# Binding a WXG100 family protein with two helices

A tryptophan sits in the loop between two long helices of this target, a WXG100 family type VII secretion protein from Bacillota. It is the W of the family name.

Target sequence: MAIMNFNYNQAIRQADQIDSAAGELLNTANRQLQTTLESVAACWNGDASAQFISYCRTVQEDIRREAGKLQDLARRIRQVARIIREAEERARELQRQREAAAAAAAAAAAEQKGNFSSGGGSFSGGGGGGSF

The binder is a 76-residue minibinder whose two helices lie along the target's.

Starting design: MALRRILRSIERFRIRIRFKKRLIEAILALSEKNGDPDPKAEEAVEEVLDLIDKFYFRLTDVREEIEKFIRDNFRR

Modelled complex:
């Protein structure tokens, strides 16, 4: 593993915090700022008001765009976290299978060694002999 | 790693928001010399500026959260 100390649950919490932040930014842009700009338009008219509102709308759109990028980041973090967790689970299961096979082979070898004469310990010649 | 690219994107975006807020403040300063905004709009204009600051500070928090994620999981 190239990643030191990966914590799946922490990564999911951090993705959830990023999504929560994006939701707050969208609520602020779509409700709070929009409503307040409508109040400004209702009681302040002229070229300066139009410029103020126009620049504030570009800020509003920039915030919507950045919130979308944060939501994409949160999705990517969750995807990577699942991939890493699943890879770690497969690696641990494969290691347990190897250890169980080695233990079974050692147990089987111990039984065969107990039944097998020490005088004929080499199996390179015995493979064709049919001994047992 | 795409995470460092996203951090640079967030930093550029924070600078752009701060710059746009400075432009909005300049528009307001010129307007005040001309007797604008209408006093009825002053509270709403201040609320707009406060909301833009809220965005800026929230982005700062998000940047710090992403930096922490990188340190915790991809330490150099």
């Amino acid at each position: 593993m190239a990643i030191m100390n990966f914590n799946y649950n922490q990564a999911i919490r951090q993705a959830d915090q990023i999504d929560s932040a994006a939701g707050e930014l969208l609520n602020t842009a779509n409700r709070q700022l929009q409503t307040t700009l409508e109040s400004v338009a209702a009681c302040w008219n002229g070229d300066a008001s139009a410029q103020f509102i126009s620049y504030c709308r570009t800020v509003q759109e920039d915030i919507r765009r950045e919130a979308g990028k944060l939501q994409d980041l949160a999705r990517r973090i969750r995807q990577v976290a699942r991939i890493i967790r699943e890879a770690e689970e497969r690696a641990r299961e494969l290691q347990r299978q190897r250890e169980a096979a080695a233990a079974a082979a050692a147990a089987a070898a111990a039984e065969q060694k107990g039944n097998f004469s020490s005088g004929g310990g080499s199996f390179s010649g015995g493979g064709g002999g049919g001994s047992f | 790693m795409a995470l460092r690219r996203i951090l640079r994107s967030i930093e550029r975006f924070r600078i752009r928001i701060r710059f746009k807020k400075r432009l909005i403040e300049a528009i307001l300063a010129l307007s005040e010399k001309n007797g604008d905004p209408d006093p009825k709009a002053e509270e709403a204009v201040e609320e707009v500026l406060d909301l833009i600051d809220k965005f800026y500070f929230r982005l700062t928090d998000v940047r710090e959260e992403i930096e922490k994620f990188i340190r915790d999981n991809f330490r150099r």

All structures here are computed, and every effect on binding comes from calculation rather than experiment. Each design is compared with the reference, the best design so far, which is initially the starting one. Mutations are always in the binder.

## The nonpolar face

Binder L3 grazes target L73, while binder V48 nestles among target L33, T36, L37, F52 and C56. Is there reason to worry about L3→A/V48→G?

Yes, binding is predicted to worsen, and no reliable pose emerges. Glycine probably empties a hydrophobic pocket and loosens the second helix, though L3→A may contribute.

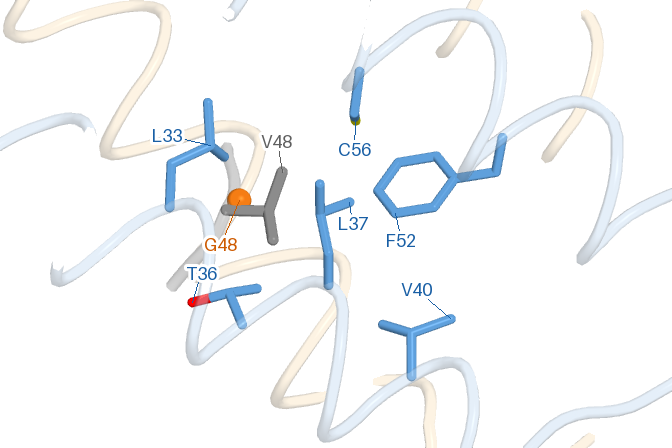
V48→G beside target L33, T36, L37, F52 and C56, with the old side chain gray, the new one orange and target residues blue. In every panel, a dashed line is a polar contact in that particular model; the text counts only contacts that most of the models share.

Binder I66 rests on target L73, and binder R75 on target M4. How would predicted binding shift with I66→R/R75→A?

It would likely weaken greatly. The complex cannot be modelled with confidence. A charged arginine on a leucine patch is a plausible cause, as is losing the contact with target M4.

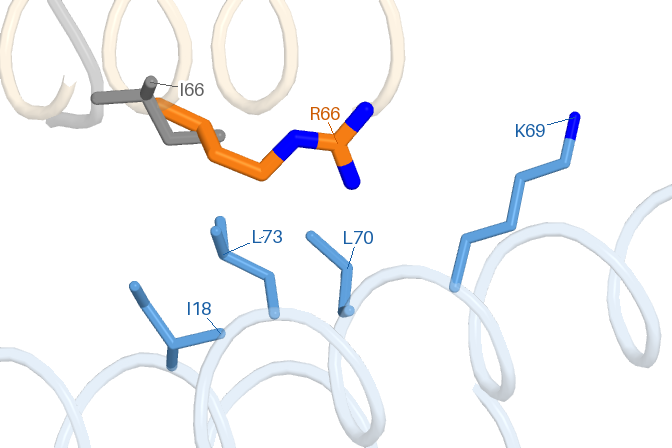
I66→R with target I18, K69, L70 and L73.

Binder I6 also leans on target L73. Is the predicted effect of I6→V on affinity positive, negative or null?

Negative. Valine still reaches target L73, and binder F55 picks up target V59. With one carbon fewer, valine presumably fills the space less snugly.

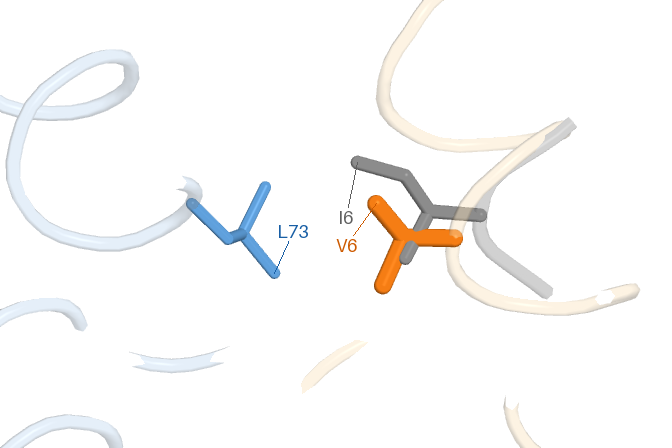
I6→V next to target L73.

## The polar edges

Binder R16 forms a salt bridge with target D62, despite lying near the like-charged target R65. Binder E65 brushes target Q17. Should R16→M/E65→D raise concern?

Yes, weaker binding is expected, with no dependable pose. Methionine cannot keep the salt bridge, and aspartate suits helices less well than glutamate, so either could be responsible.

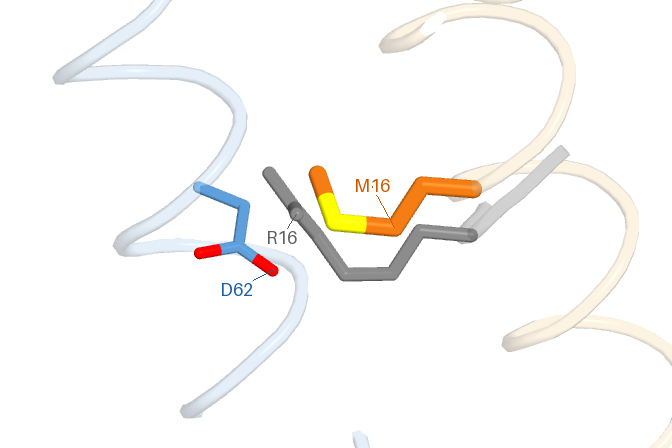
R16→M opposite target D62.

Binder E47 lies against target T36 and hydrogen-bonds to it. What would R16→S/E47→D, which also changes the partner of target D62, do to modelled binding?

It would probably weaken sharply. Again the binder's placement is uncertain. Both designs lacking R16 fare poorly, suggesting that its salt bridge matters, but each carries a second mutation.

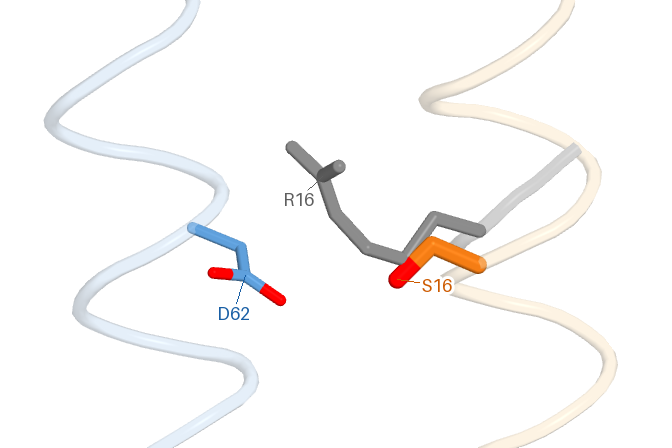
R16→S opposite target D62.

## Near the target's termini

Binder L3 only skims target L73, and binder S31 skims target W44 and A48. Is L3→F/S31→T expected to help, hurt or leave affinity alone?

It is expected to hurt. Binder F3 reaches target I77, T31 settles on target A48, and A44 meets target V40, but binder F74 loses target I3. The bulky ring may disturb packing where the binder's ends meet, though its role is not isolated.

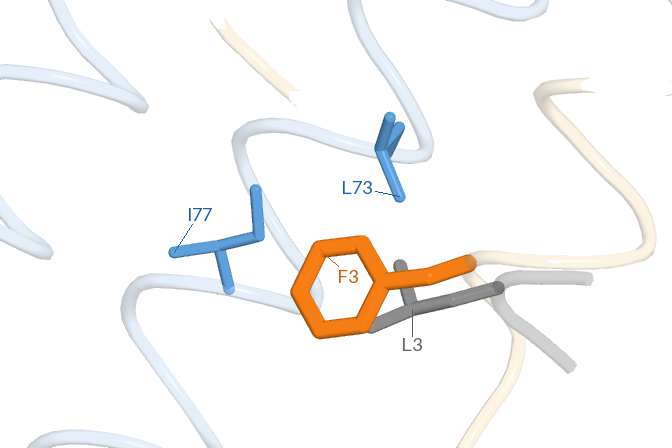
L3→F with target L73 and I77.

Binder F69 spans target A11, Q14 and I77, and binder E47 has its hydrogen bond to target T36. Might E47→S/F69→L damage predicted binding?

Yes, it declines. Binder L69 keeps only target Q14, and S47 hardly reaches target T36. Binder F74 also loses target I3, while A44 gains target V40. Leucine seems too small to bridge the target's helices as the ring does, although the serine may share the cost.

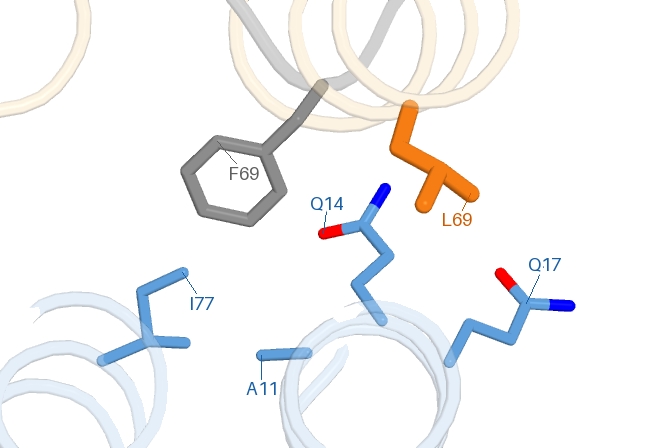
F69→L among target A11, Q14, Q17 and I77.

Binder F55 touches target T28, L33 and I63, and binder N73 touches target F6. How would modelled binding respond to F55→L/N73→H?

It would likely strengthen greatly, and this design becomes the reference. Binder H73 lies against target F6, N7, Q10 and A11, hydrogen-bonds to target Q14, and forms a backbone-to-backbone hydrogen bond with target M4. Binder L55 trades target L33 for L25. Binder L51, L59 and D72 gain target T28, L25 and Q14 respectively, while V48 loses target C56.

Histidine's flat, polar ring plausibly anchors the target's N-terminal segment, and leucine may let the helices sit closer. The credit cannot be divided.

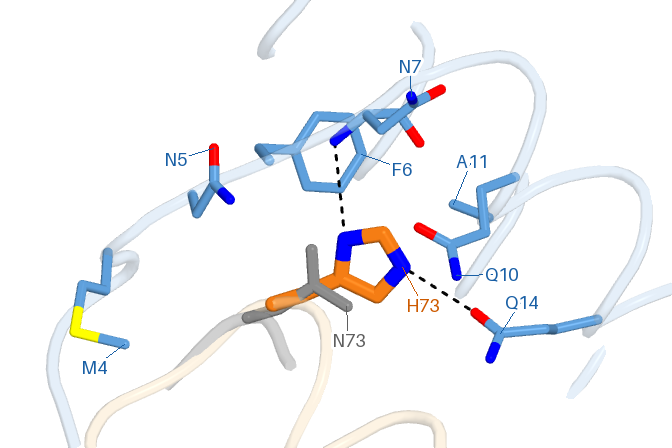
N73→H beside target M4, F6, N7, Q10, A11 and Q14.

## Around target W44 and Y55

Binder A41 sits against target C43 and W44, while binder I52 has only glancing contact with target C56 and V59. Is the computed effect of A41→L/I52→H on affinity positive, negative or null?

Negative. Binder L41 adds target V40 and H52 meets target V59, but P37 loses target W44, K40 loses target C43, and K20 loses its hydrogen bond to target T58. Leucine may prop the binder's loop away, and histidine may be too polar for its surroundings.

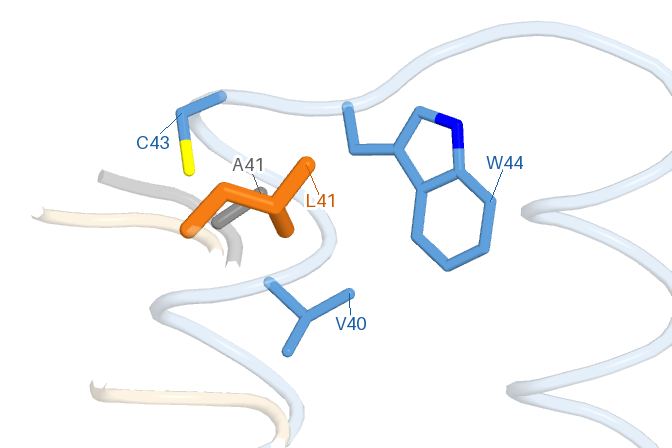
A41→L with target V40, C43 and W44.

Binder I24 contacts target F52, Y55 and C56, and binder E47 rests on target T36. Is I24→L/E47→K anything to worry about?

No, it is predicted to enhance binding, and both mutations enter the reference. Binder L24 touches target F52 and C56, K47 stays on target T36, and K40 loses target C43. These contacts do not explain the gain, though leucine's preference for helices could help.

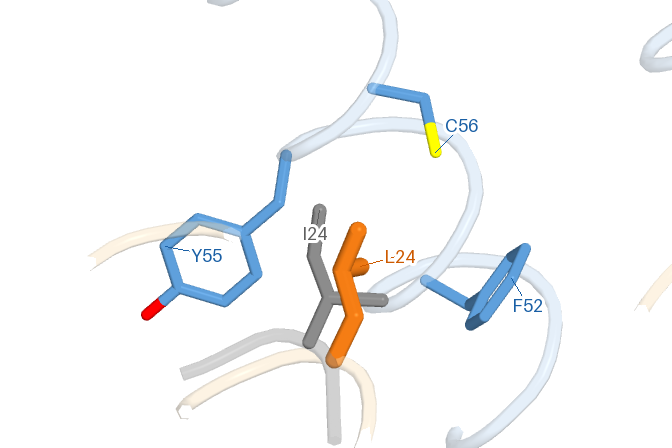
I24→L against target F52, Y55 and C56.

Which way would predicted binding move with A41→E alone, where the alanine touches target C43 and W44?

It would probably weaken. Glutamate keeps both contacts and hydrogen-bonds to the backbone of target W44, yet binder L28 loses target W44 and F52. As with leucine here, a larger side chain seems to displace neighbouring packing.

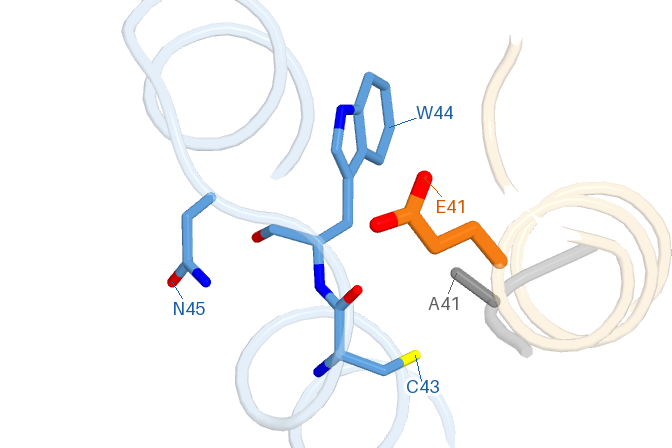
A41→E beside target C43, W44 and N45.

Binder K20 hydrogen-bonds to target T58, lies on target V59 and forms a salt bridge with target D62. Is K20→I modelled as a gain, a loss or neither?

A gain, so it joins the reference. Isoleucine gives up the polar bonds and sits on target Y55 and V59. Binder I52 also closes on target V59, while A41 loses target W44. Covering this nonpolar surface appears to be worth more than lysine's bonds, perhaps because binder R16 already pairs with target D62.

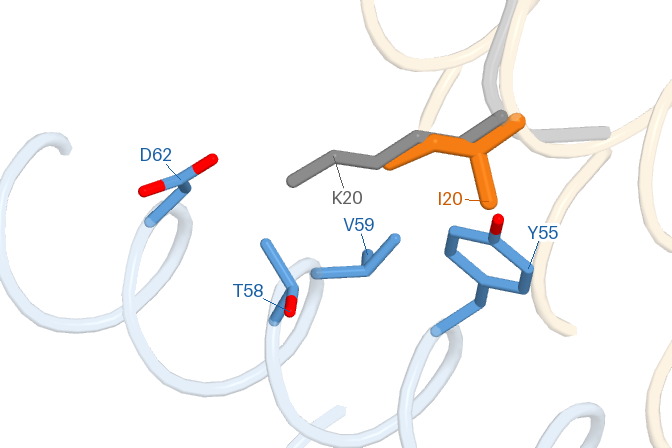
K20→I among target Y55, T58, V59 and D62.

Binder L24 now touches target F52, Y55 and C56. Binder R58 lies along target A21 and L25 and forms a salt bridge with target E24. Should L24→P/R58→Q cause concern?

Yes, binding is predicted to worsen severely. Binder Q58 keeps target L25 and hydrogen-bonds to target T28, but the salt bridge is gone. Binder P24 loses target C56, and I27, L28 and P37 lose target Y55, F52 and W44 respectively. Despite new contacts elsewhere, proline probably distorts the first helix, and the missing charge may add to the harm.

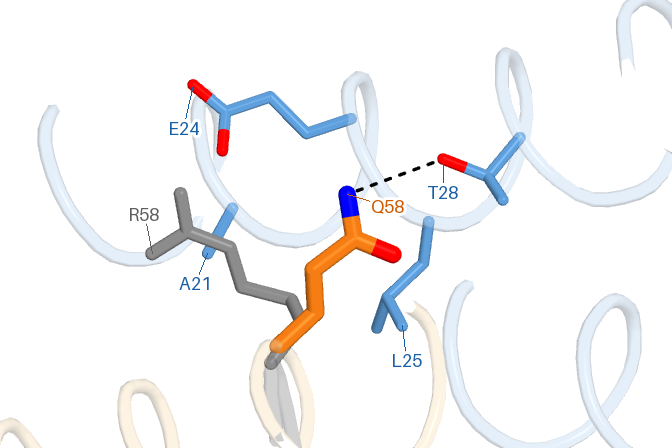
R58→Q with target A21, E24, L25 and T28.

Binder M1 has no lasting contact, while binder V45 touches target V40, W44 and F52. How would computed binding shift with M1→S/V45→S?

It would probably not shift, and the reference stays. Binder S1 remains free, S45 keeps only target F52, and I20 loses target Y55. Binder D36 gains a hydrogen bond to target W44 and A41 touches it again, which may compensate.

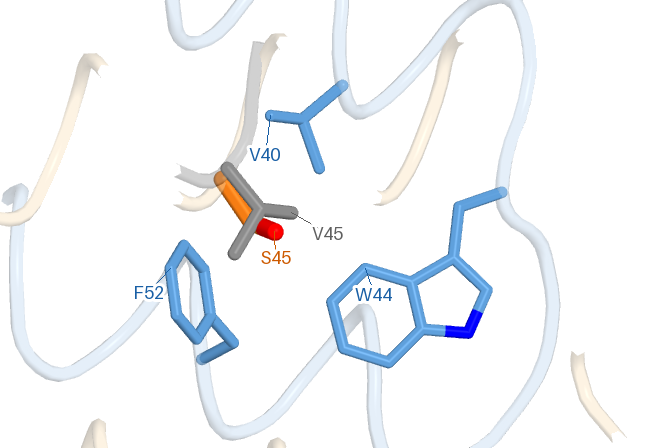
V45→S near target V40, W44 and F52.

Binder L24 sits on target F52, Y55 and C56, and binder L51 on target Q32 and L33. Is the predicted effect of L24→W/L51→I positive, negative or null?

Strongly negative. Binder I51 keeps its partners and adds target T36, but W24 abandons leucine's site for target W44. Binder I27 moves from target Q51 and Y55 to W44, which binder L28 loses. Tryptophan is the likelier cause, apparently too large to fit without shifting the first helix.

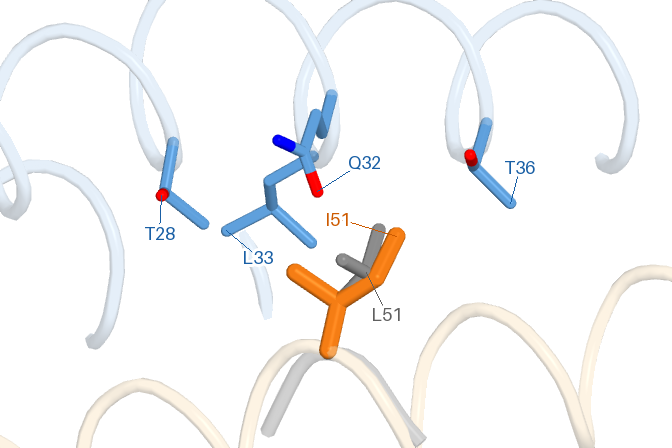
L51→I with target T28, Q32, L33 and T36.

## The binder's ends and first helix

Binder R76, the C-terminal residue, has no stable contact with the target. Could the charge reversal R76→D harm predicted binding?

No, it seems to leave binding alone, and it is not kept. Aspartate finds no steady partner either, probably because this end faces solvent. Elsewhere, binder K40 regains target C43.

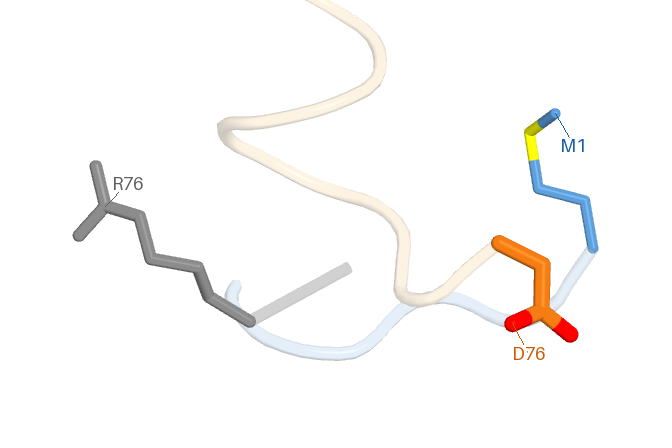
R76→D near target M1, with the old binder laid onto the new pose.

Binder L23 rests on target Y55, and binder S31 grazes target W44 and A48. What would L23→K/S31→A do to expected affinity?

Probably very little, so the reference stands. Binder K23 still lies on target Y55, its hydrocarbon stem presumably standing in for leucine, and A31 just brushes target W44.

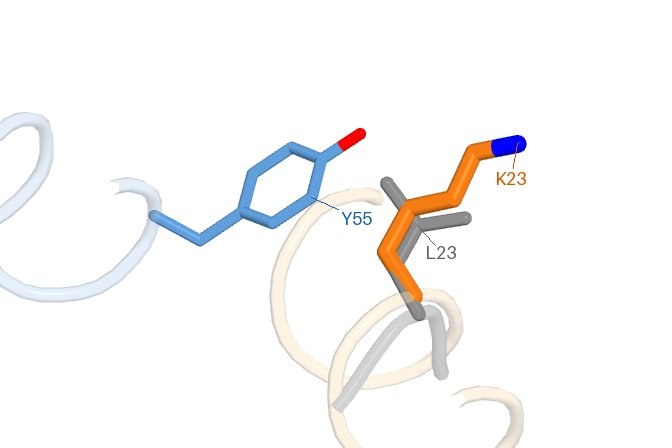
L23→K against target Y55.

Binder A2 makes faint contact with target R76. Is the modelled effect of A2→P on affinity positive, negative or null?

Null, and it is not adopted. Proline has no steady contact, while binder K40 again picks up target C43. Proline is usually tolerated at the start of a helix, where it interrupts no helical hydrogen bond.

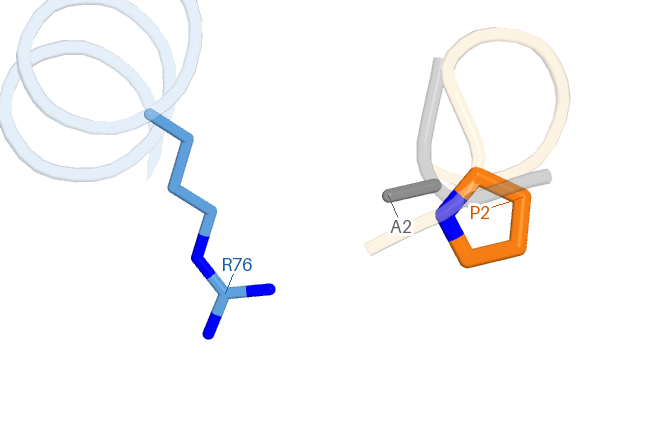
A2→P near target R76.

## What the target wants

The best design carries K20→I/I24→L/E47→K/F55→L/N73→H. It has a confidently modelled interface and is predicted to bind far better than the starting design.

Final design: MALRRILRSIERFRIRIRFIKRLLEAILALSEKNGDPDPKAEEAVEKVLDLIDKLYFRLTDVREEIEKFIRDHFRR

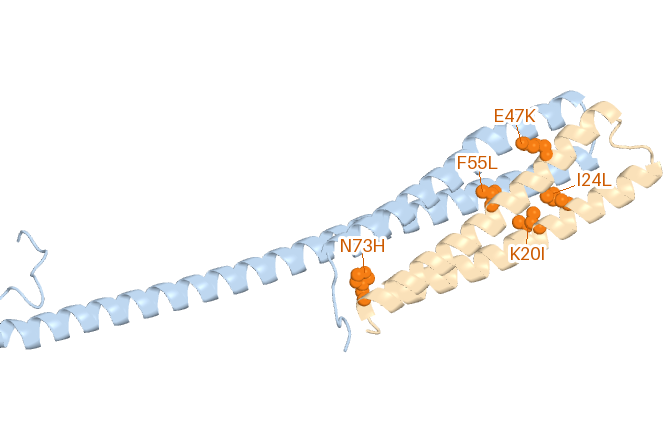
The whole final complex, with the target pale blue, the binder pale orange and side chains that differ from the start as orange spheres.

The predictions favor a continuous strip of medium-sized hydrophobic side chains. Binder I20 and L24 cover target F52, Y55, C56 and V59, with binder L28 on target W44. Binder V48 fills the pocket by target L33 and L37, binder L55 meets target L25 and I63, and binder I6 and I66 flank target L73. Position 41 does best small.

Near the target's N-terminus, they favor an aromatic ring at binder 69 and histidine at 73, which can both pack and hydrogen-bond. Along the edges, they favor keeping binder R16 and R58 paired with target D62 and E24. Only the preferences at binder 6, 20 and 41 rest on single mutations, so the others are less certain.

The predictions argue against shrinking core side chains, putting charge on the target's L73 patch, crowding its W44 loop, and placing proline or tryptophan at binder 24. Binder positions 1, 2, 23, 31, 45 and 76 appear to leave some room for change.